# Reshaping a minibinder against a Pyrococcus YkgJ protein

The target was a YkgJ family cysteine cluster protein from Pyrococcus. Its binding site spanned strands, helices and loops, mixing hydrophobic side chains with lysines and arginines.

Target sequence: MERLLAKINLKTGELDVIDEDFRFKCIDNCGKCCIENDVPLRDEDIERIKELGYDEDYFVDFTKMVYRGSNFLGYTIKKRPFDDACVFLDPETKMCRIYENRPLACRIYPFKLVKHGDELEIYVRDVDCPGINHPEGVPV

Starting minibinder, 89 residues: DEEIDILDFDIDREEVEAAADENFDGVALYLLVQVLTQGDSRDYREEAEQALRELAERTGISPETYSKALRVLHRILRILRPYPFSRRQ

Predicted complex (target, then binder):
């Protein structure tokens, strides 16, 4: 189950911390999200990655669409046939080759941010990410 | 009262600028998405502050709106810190 960590009131900026014990630290060279996550690409993500010199055909999977309800979120980032990992994951180092230019979905992983009325709700997804509750992680 | 995932959030810049003081949550979320989708930033907080200053200069938003928007942005970005966590050991 995804777990609610905090709420931020968008009208006042007030923070309501629900899970005071939560900690997070992204682990270098992990690579799990690049294998397990189906990443929708926004137009802005595609343009930013193209500016690095990549063709769309290299990193966009035009056969896989991501929807939320009836809303089209985008085509997914392409994965390699031999290891089923994102084309940008270095298979030896397990580092993302475009880390500083990652799609929005990758930048917020493993979190889920949902606007609900005047509040922004921040969840942690139920995924196998070693950064979740890492002892050296930072709190909400 | 529908849930809107930030990945599906589509804010028209012109709508935000036309009603900035009245559409405070739109201002904050627009700037958040803009800052997160810019390349190569080591400090999203400074980028958020600059983006908000530029918006305020164009629209003349009130000091109260400015302060609230900045607070929201800083709170969200602190949680998401995609760079400072992994930059050093």
């Amino acid at each position: 189950m995804e777990r609610l960590l905090a709420k931020i009131n968008l009208k006042t900026g007030e923070l309501d911390v629900i899970d005071e014990d939560f900690r997070f630290k992204c682990i270098d060279n992990c690579g799990k999200c690049c294998i397990e996550n189906d990443v929708p690409l926004r137009d802005e993500d595609i343009e930013r990655i193209k500016e690095l010199g990549y063709d769309e055909d290299y990193f966009v999977d035009f056969t896989k669409m991501v929807y939320r309800g009836s809303n089209f979120l985008g085509y997914t980032i392409k994965k390699r046939p031999f290891d089923d990992a994102c084309v940008f994951l270095d298979p030896e180092t397990k580092m993302c080759r475009i880390y500083e230019n990652r799609p929005l979905a990758c930048r917020i992983y493993p979190f889920k941010l949902v606007k609900h009325g005047d509040e922004l709700e921040i969840y942690v997804r139920d995924v196998d990410c070693p950064g979740i509750n890492h002892p050296e992680g930072v709190p909400v | 009262d529908e849930e809107i995932d930030i990945l599906d959030f589509d804010i028209d810049r012109e709508e935000v600028e036309a009603a900035a003081d009245e559409n405070f949550d739109g201002v904050a979320l627009y700037l958040l998405v803009q800052v997160l989708t810019q390349g190569d930033s080591r400090d999203y907080r400074e980028e958020a502050e600059q983006a908000l200053r530029e918006l305020a200069e164009r629209t003349g938003i009130s000091p109260e709106t400015y302060s609230k928007a900045l607070r929201v942005l800083h709170r969200i970005l602190r949680i998401l810190r995609p760079y400072p966590f992994s930059r050093r050991q």

The binder initially met this site mainly through its N-terminal loop and its second and fourth helices. Every structure and binding outcome here was predicted by computation, and none was measured. Each candidate was made from, and compared with, the best design so far.

## The N-terminal loop

The first candidate combined p.Glu3Pro with p.Asp10Arg and was predicted to bind more tightly. Binder Glu3 had rested against target Val114 and His116, close to the like-charged Glu121. Proline kept the His116 contact and removed the charge, plausibly easing repulsion. Binder Asp10 had no stable partner, whereas Arg10 lay against target Arg42 despite their shared charge. Either substitution could have been responsible, and both were carried forward.

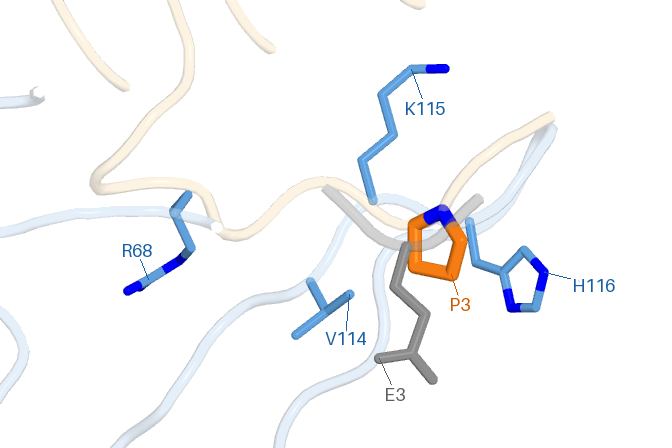
The p.Glu3Pro site with target Arg68, Val114 and His116; close-ups show old side chains in gray, new ones in orange and target residues in blue. These views use one predicted model apiece and draw its polar contacts as dashes; some don't hold up in repeat predictions, and the text doesn't count them.

Nearby, p.Asp5Ile was predicted to impair binding severely and was discarded. Aspartate had only grazed target Lys112 through Val114. Isoleucine pressed against target Arg68 and Lys112, but binder Leu7 lost target Leu104, and binder Phe9 lost its backbone hydrogen bond to target Arg42. The loop may have been pulled out of position.

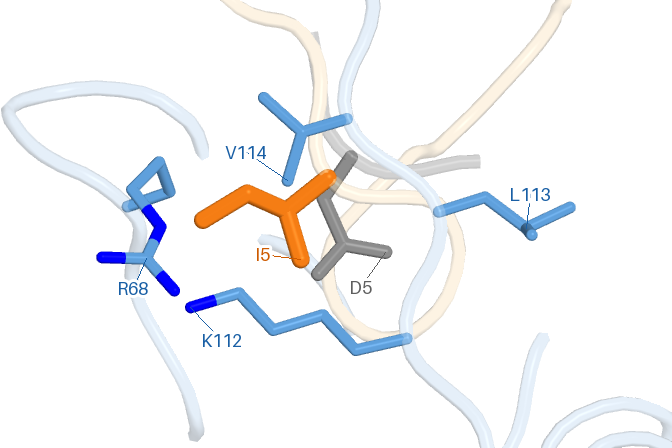
The p.Asp5Ile site with target Arg68, Lys112, Leu113 and Val114.

## The helices facing the target's strands

In the fourth helix, p.Arg78Gln was predicted to be neutral and was not kept. Arginine had hydrogen-bonded to the backbone of target Pro139 and Val140, while glutamine found no lasting partner, suggesting that those bonds contributed little.

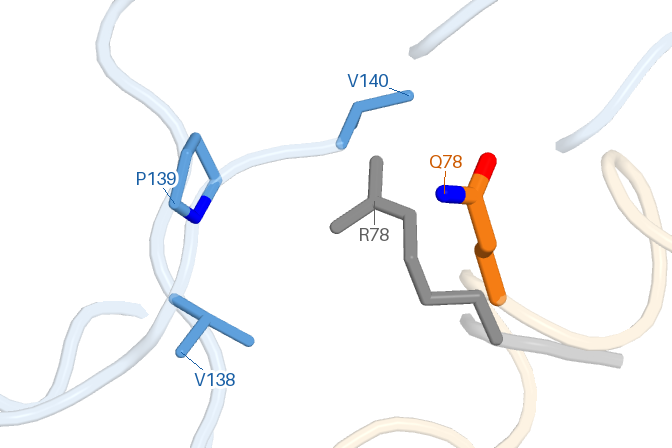
Substitution p.Arg78Gln beside target Val138, Pro139 and Val140.

Pairing p.Ile76Ala with p.Ile79Phe left predicted binding about the same. Alanine largely gave up isoleucine's packing with target Ile8 and Leu120, while phenylalanine retained target Ile122 and Val140 and added Phe111. The larger side chain may have compensated for the smaller one. Both isoleucines stayed.

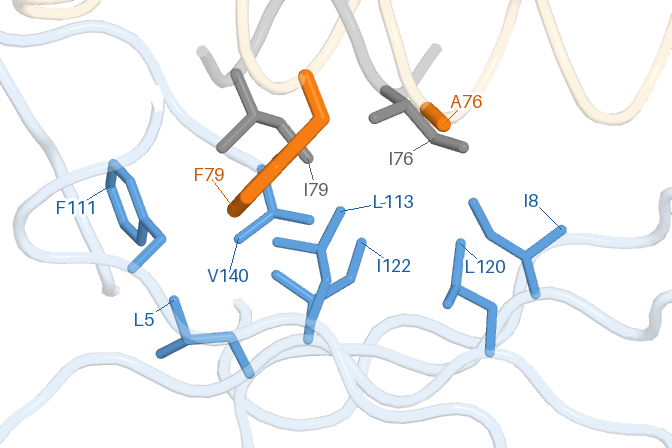
Substitutions p.Ile76Ala and p.Ile79Phe among target Ile8, Phe111, Leu120, Ile122 and Val140.

A candidate with p.Leu29Phe and p.Ser41Trp was about as likely to bind, by the model, and was set aside. In the second helix, Phe29 kept target Lys115 and traded Leu10 for Leu120, one hydrophobic partner for another. In the following loop, serine had skimmed target Glu100, and tryptophan made no consistent contact.

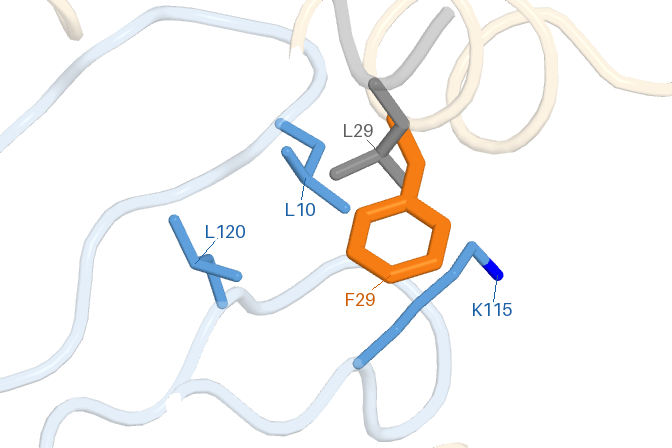
The p.Leu29Phe site with target Leu10, Lys115 and Leu120.

## The two ends of the binder

With p.Pro3Phe, the binder was predicted to bind more weakly, so proline stayed. Phenylalanine added target Val114 to the existing His116 contact, which did not explain the decline. Proline's restricted backbone may have held the loop in a more suitable shape.

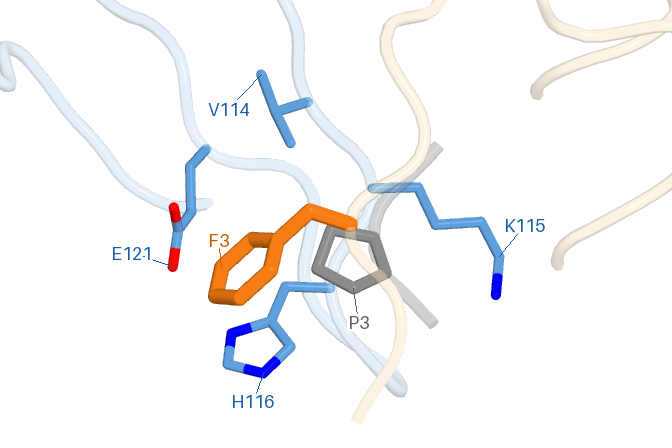
Substitution p.Pro3Phe near target Val114, His116 and Glu121.

Together, p.Leu80Gln and p.Tyr83Gln were predicted to destabilize the complex and were dropped. Binder Leu80, ending the fourth helix, had nestled among target Ile108, Phe111 and Leu113, and binder Tyr83 had leaned on target Tyr99. Both glutamines made only glancing contact. Polar amides probably replaced this packing poorly, though the two effects were not separated.

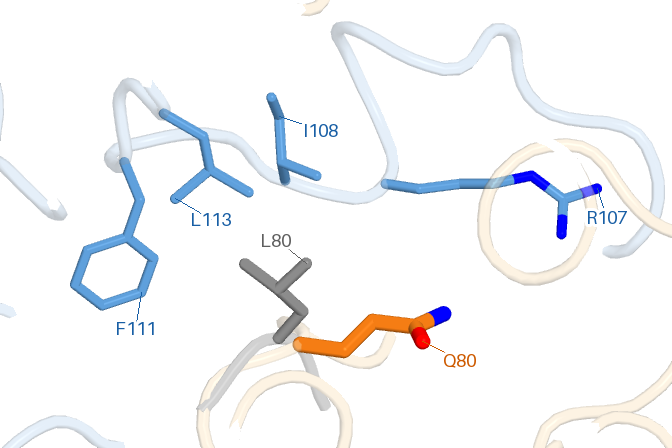
The p.Leu80Gln site with target Arg107, Ile108, Phe111 and Leu113.

In the N-terminal loop, p.Asp5Ser with p.Leu7Lys made the design far less likely to bind, by the model. Serine, like aspartate, hardly reached the target. Binder Leu7 had packed against target Leu104, Ala105 and Ile108, with a backbone hydrogen bond to Arg42. Lysine lost all of these and lay against target Pro40, near the positive Arg125. Replacing a hydrophobic anchor with a charge was a plausible cause, although serine may have contributed. Neither was kept.

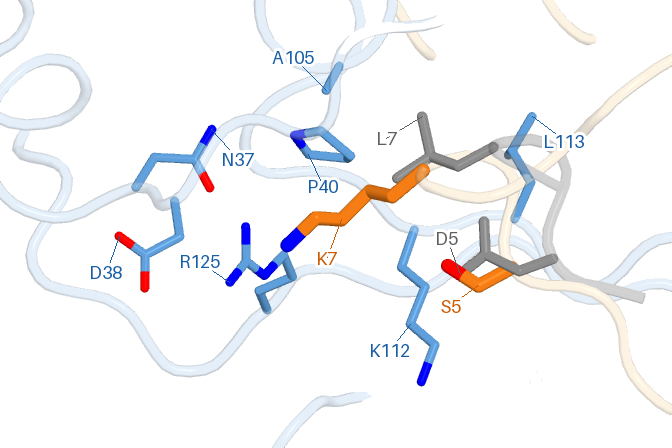
Substitutions p.Asp5Ser and p.Leu7Lys with target Pro40, Ala105, Lys112 and Arg125.

## Around the target's charged side chains

The combination of p.Ile4Asp and p.Asp25Glu was predicted to be deleterious and was rejected. Binder Asp4 preserved a backbone hydrogen bond with target Lys115 and gained a salt bridge to Arg68. In the second helix, Asp25 had bridged to both target Lys11 and Lys115, but the longer glutamate held only the Lys11 bridge. That loss may have outweighed the new charge pair.

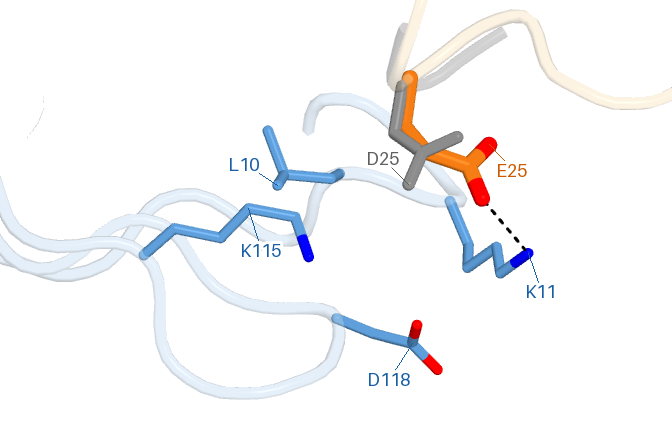
The p.Asp25Glu site with target Leu10, Lys11, Lys115 and Asp118.

A candidate bearing p.Phe9Gly and p.Gly39Glu was predicted to bind much more weakly and was discarded. Target Arg42 lost both its hydrogen bond to the backbone of binder residue 9 and its packing with binder Arg10. Binder residue 39 remained at the fringe of target Arg48, Glu100 and Arg107. Glycine permits unusual backbone angles, so adding it could have loosened one loop, and removing it could have strained the other.

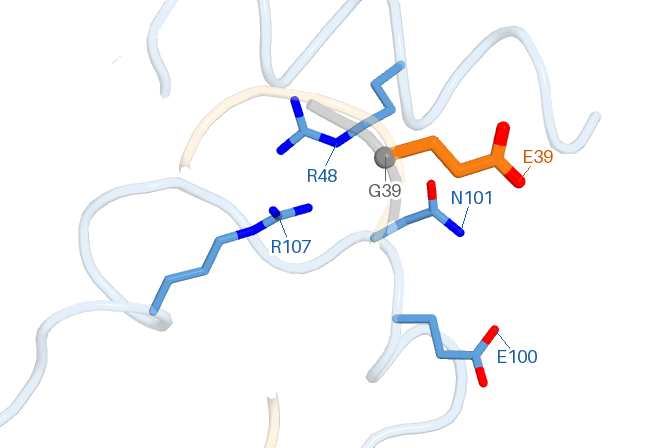
Substitution p.Gly39Glu near target Arg48, Glu100, Asn101 and Arg107.

On its own, p.Asp5Arg was predicted to impair binding, so aspartate remained. Arginine settled against target Lys112, which aspartate had merely brushed. Every candidate that removed this acid had fared worse, suggesting that negative charge suited the neighborhood of target Arg68 and Lys112 even without close contact.

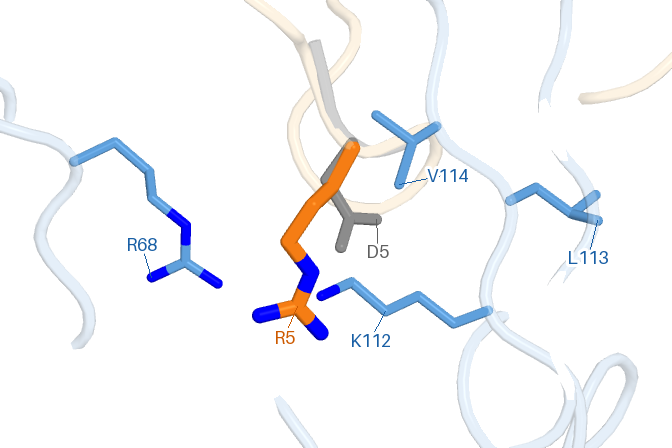
The p.Asp5Arg site with target Arg68 and Lys112 through Val114.

## In and around the hydrophobic patch

Introducing p.Phe9Tyr and p.Leu80Phe was predicted to be neutral, and neither was retained. Binder Tyr9 kept the backbone bond to target Arg42 and also touched Lys115. Binder Phe80 met target Ile108, Phe111 and Leu113 as leucine had, so the patch apparently tolerated an aromatic ring.

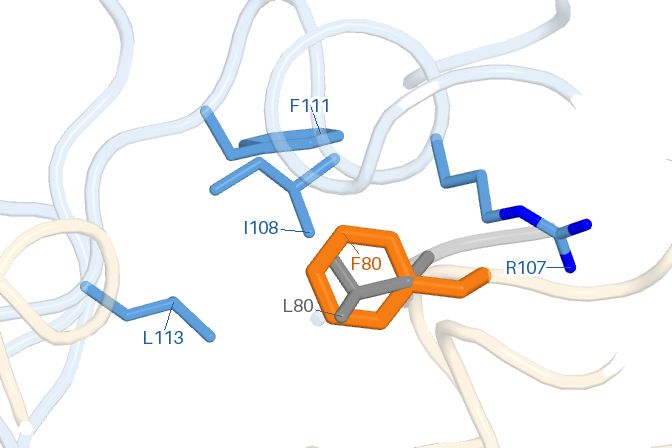
Substitution p.Leu80Phe among target Ile108, Phe111 and Leu113.

The loop substitutions p.Asp40Arg and p.Ser41Glu made little difference to predicted binding and were left behind. Binder residue 40 still only skirted target Glu100. Unlike serine, Glu41 lay against target Tyr99 and formed a salt bridge with Arg102. Such bridges compete with water, which may have limited the benefit.

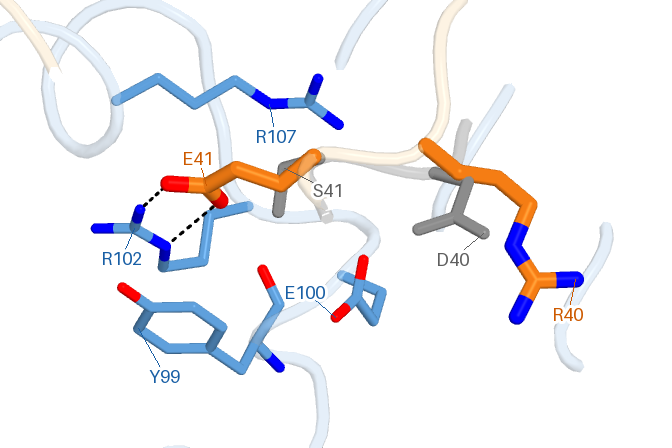
Substitutions p.Asp40Arg and p.Ser41Glu beside target Tyr99, Glu100 and Arg102.

With p.Asp1Gln and p.Asp8Tyr, the modelled complex was about as stable as before, and neither was adopted. Binder Gln1 sat closer to target Gly117, and Tyr8 added target Pro40 and Val66 to aspartate's contact with Leu73. Losses elsewhere, including the bridge from binder Asp25 to target Lys11, may have offset these gains.

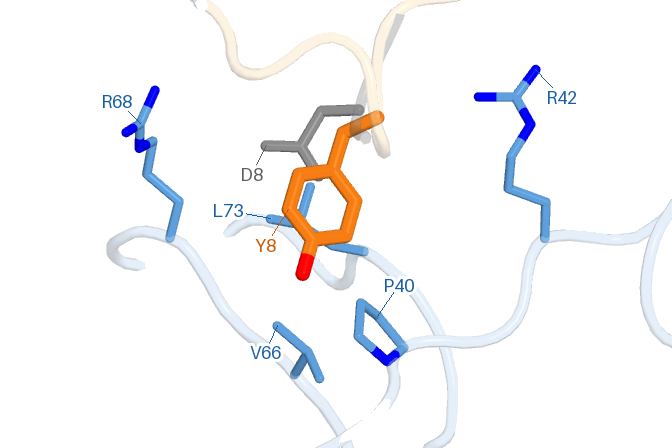
The p.Asp8Tyr site with target Pro40, Val66 and Leu73.

Predicted binding was essentially unchanged by p.Leu7Trp with p.Thr37Gln, and the pair was not kept. Tryptophan retained target Leu104, Ala105 and the backbone bond to Arg42, lost Ile108, and spread over Pro40 through Arg42 and Leu73. Glutamine added a hydrogen bond to target Asp45 and contact with Leu104. Broader contact thus brought no evident advantage.

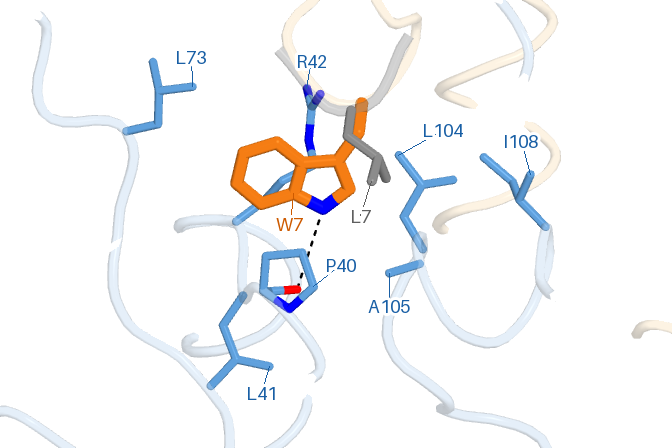
Substitution p.Leu7Trp among target Pro40, Arg42, Leu73, Leu104 and Ile108.

The single substitution p.Leu80Ile was predicted to stabilize the complex and was carried forward. Of leucine's partners, target Ile108, Phe111 and Leu113, isoleucine kept only Phe111 in this model. However, binder Arg81 now lay against target Ile108 and hydrogen-bonded to the backbone of Arg107 and Tyr109. Isoleucine branches closer to the backbone, and that shape may have let its neighbor settle while keeping position 80 hydrophobic.

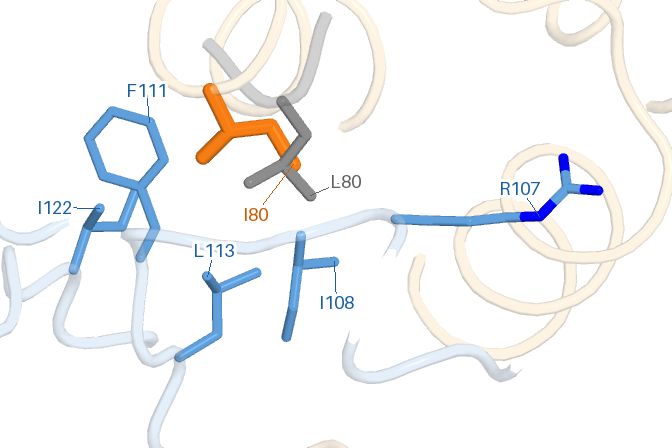
The p.Leu80Ile site with target Arg107, Ile108, Phe111 and Leu113.

## The second helix and the edges of the site

In the second helix, p.Phe24Gln with p.Ala28Ile was predicted to improve binding, and both joined the best design so far. Phenylalanine had rested on target Lys11, which glutamine scarcely reached. Alanine had lacked a steady partner, whereas isoleucine met target Leu10 as binder Leu29 withdrew from Leu10 and Leu120. A better hydrophobic fit around target Leu10 was plausible, but neither substitution was tested alone.

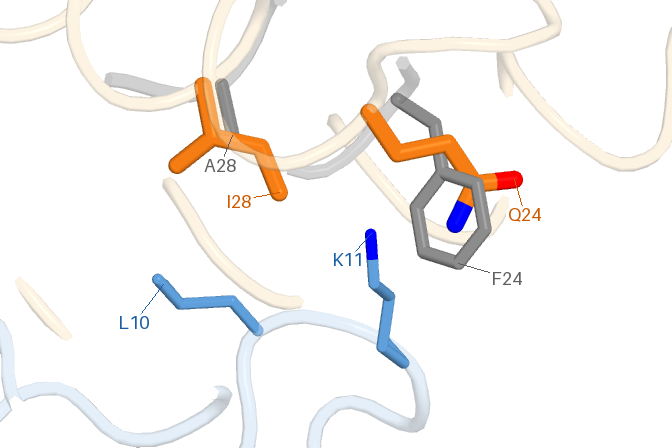
Substitutions p.Phe24Gln and p.Ala28Ile beside target Leu10 and Lys11.

In the N-terminal loop, p.Asp8Ser was predicted to be neutral and was not adopted. Serine gave up aspartate's salt bridge with target Arg68 and its packing against Leu73. Binder Asp5 took over both contacts, which probably cushioned the loss.

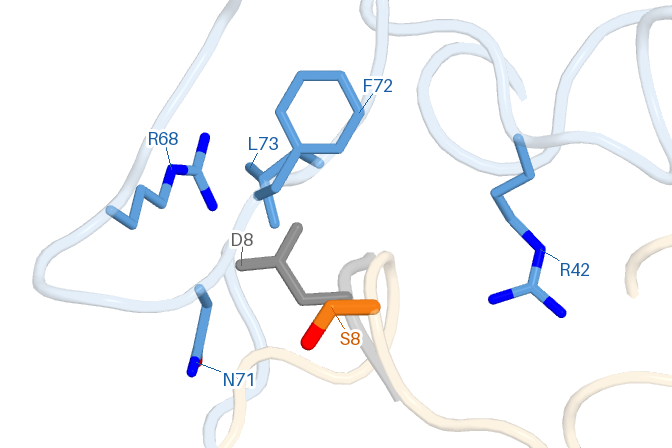
The p.Asp8Ser site with target Arg68, Asn71 and Leu73.

The third-helix substitution p.Tyr44Lys left the design less likely to bind, by the model, so tyrosine stayed. Tyrosine had only grazed target Arg107, and lysine had no stable contact. Elsewhere, binder Asp25 lost its bridge to target Lys115 and binder Arg10 shifted from target Arg42 to Leu73, so the effect may have been indirect.

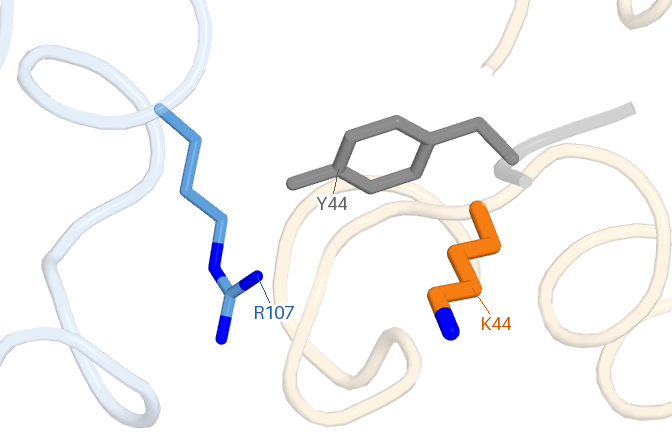
Substitution p.Tyr44Lys near target Arg107.

## The whole interface

The best design overall carried p.Glu3Pro, p.Asp10Arg, p.Phe24Gln, p.Ala28Ile and p.Leu80Ile. It was predicted to bind far more tightly than the starting design, and its interface was modelled with confidence.

Final sequence: DEPIDILDFRIDREEVEAAADENQDGVILYLLVQVLTQGDSRDYREEAEQALRELAERTGISPETYSKALRVLHRILRIIRPYPFSRRQ

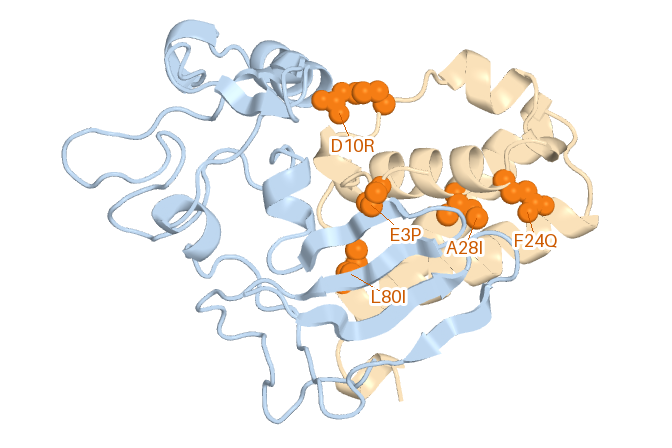
The final complex, with the target pale blue, the binder pale orange and side chains that differ from the start as orange spheres.

The predictions favored an N-terminal loop attached through its backbone, with binder Ile4 and Ile6 hydrogen-bonded to target Lys115 and Leu113, and binder Leu7 and Phe9 to target Arg42. That loop did best with proline at 3, aspartate at 5, a large hydrophobic residue at 7 and an aromatic one at 9, with Arg10 arriving alongside the proline.

In the helices, the favored design placed binder Asp25 between target Lys11 and Lys115, and binder Ile28 against target Leu10. Binder Ile76, Ile79 and Ile80 covered the hydrophobic strands, with Ile80 touching both target Phe111 and Leu113 in the final model, while binder Arg81 reached the target's backbone.

The predictions disfavored replacing binder Asp5, or introducing phenylalanine at 3 or lysine at 44. On the evidence of paired substitutions, they also disfavored lysine at 7, glutamines at 80 and 83, Asp4 with Glu25, and Gly9 with Glu39. Extra bulk or contact alone was generally not rewarded: the models favored well-fitted hydrophobic side chains and an undisturbed N-terminal loop.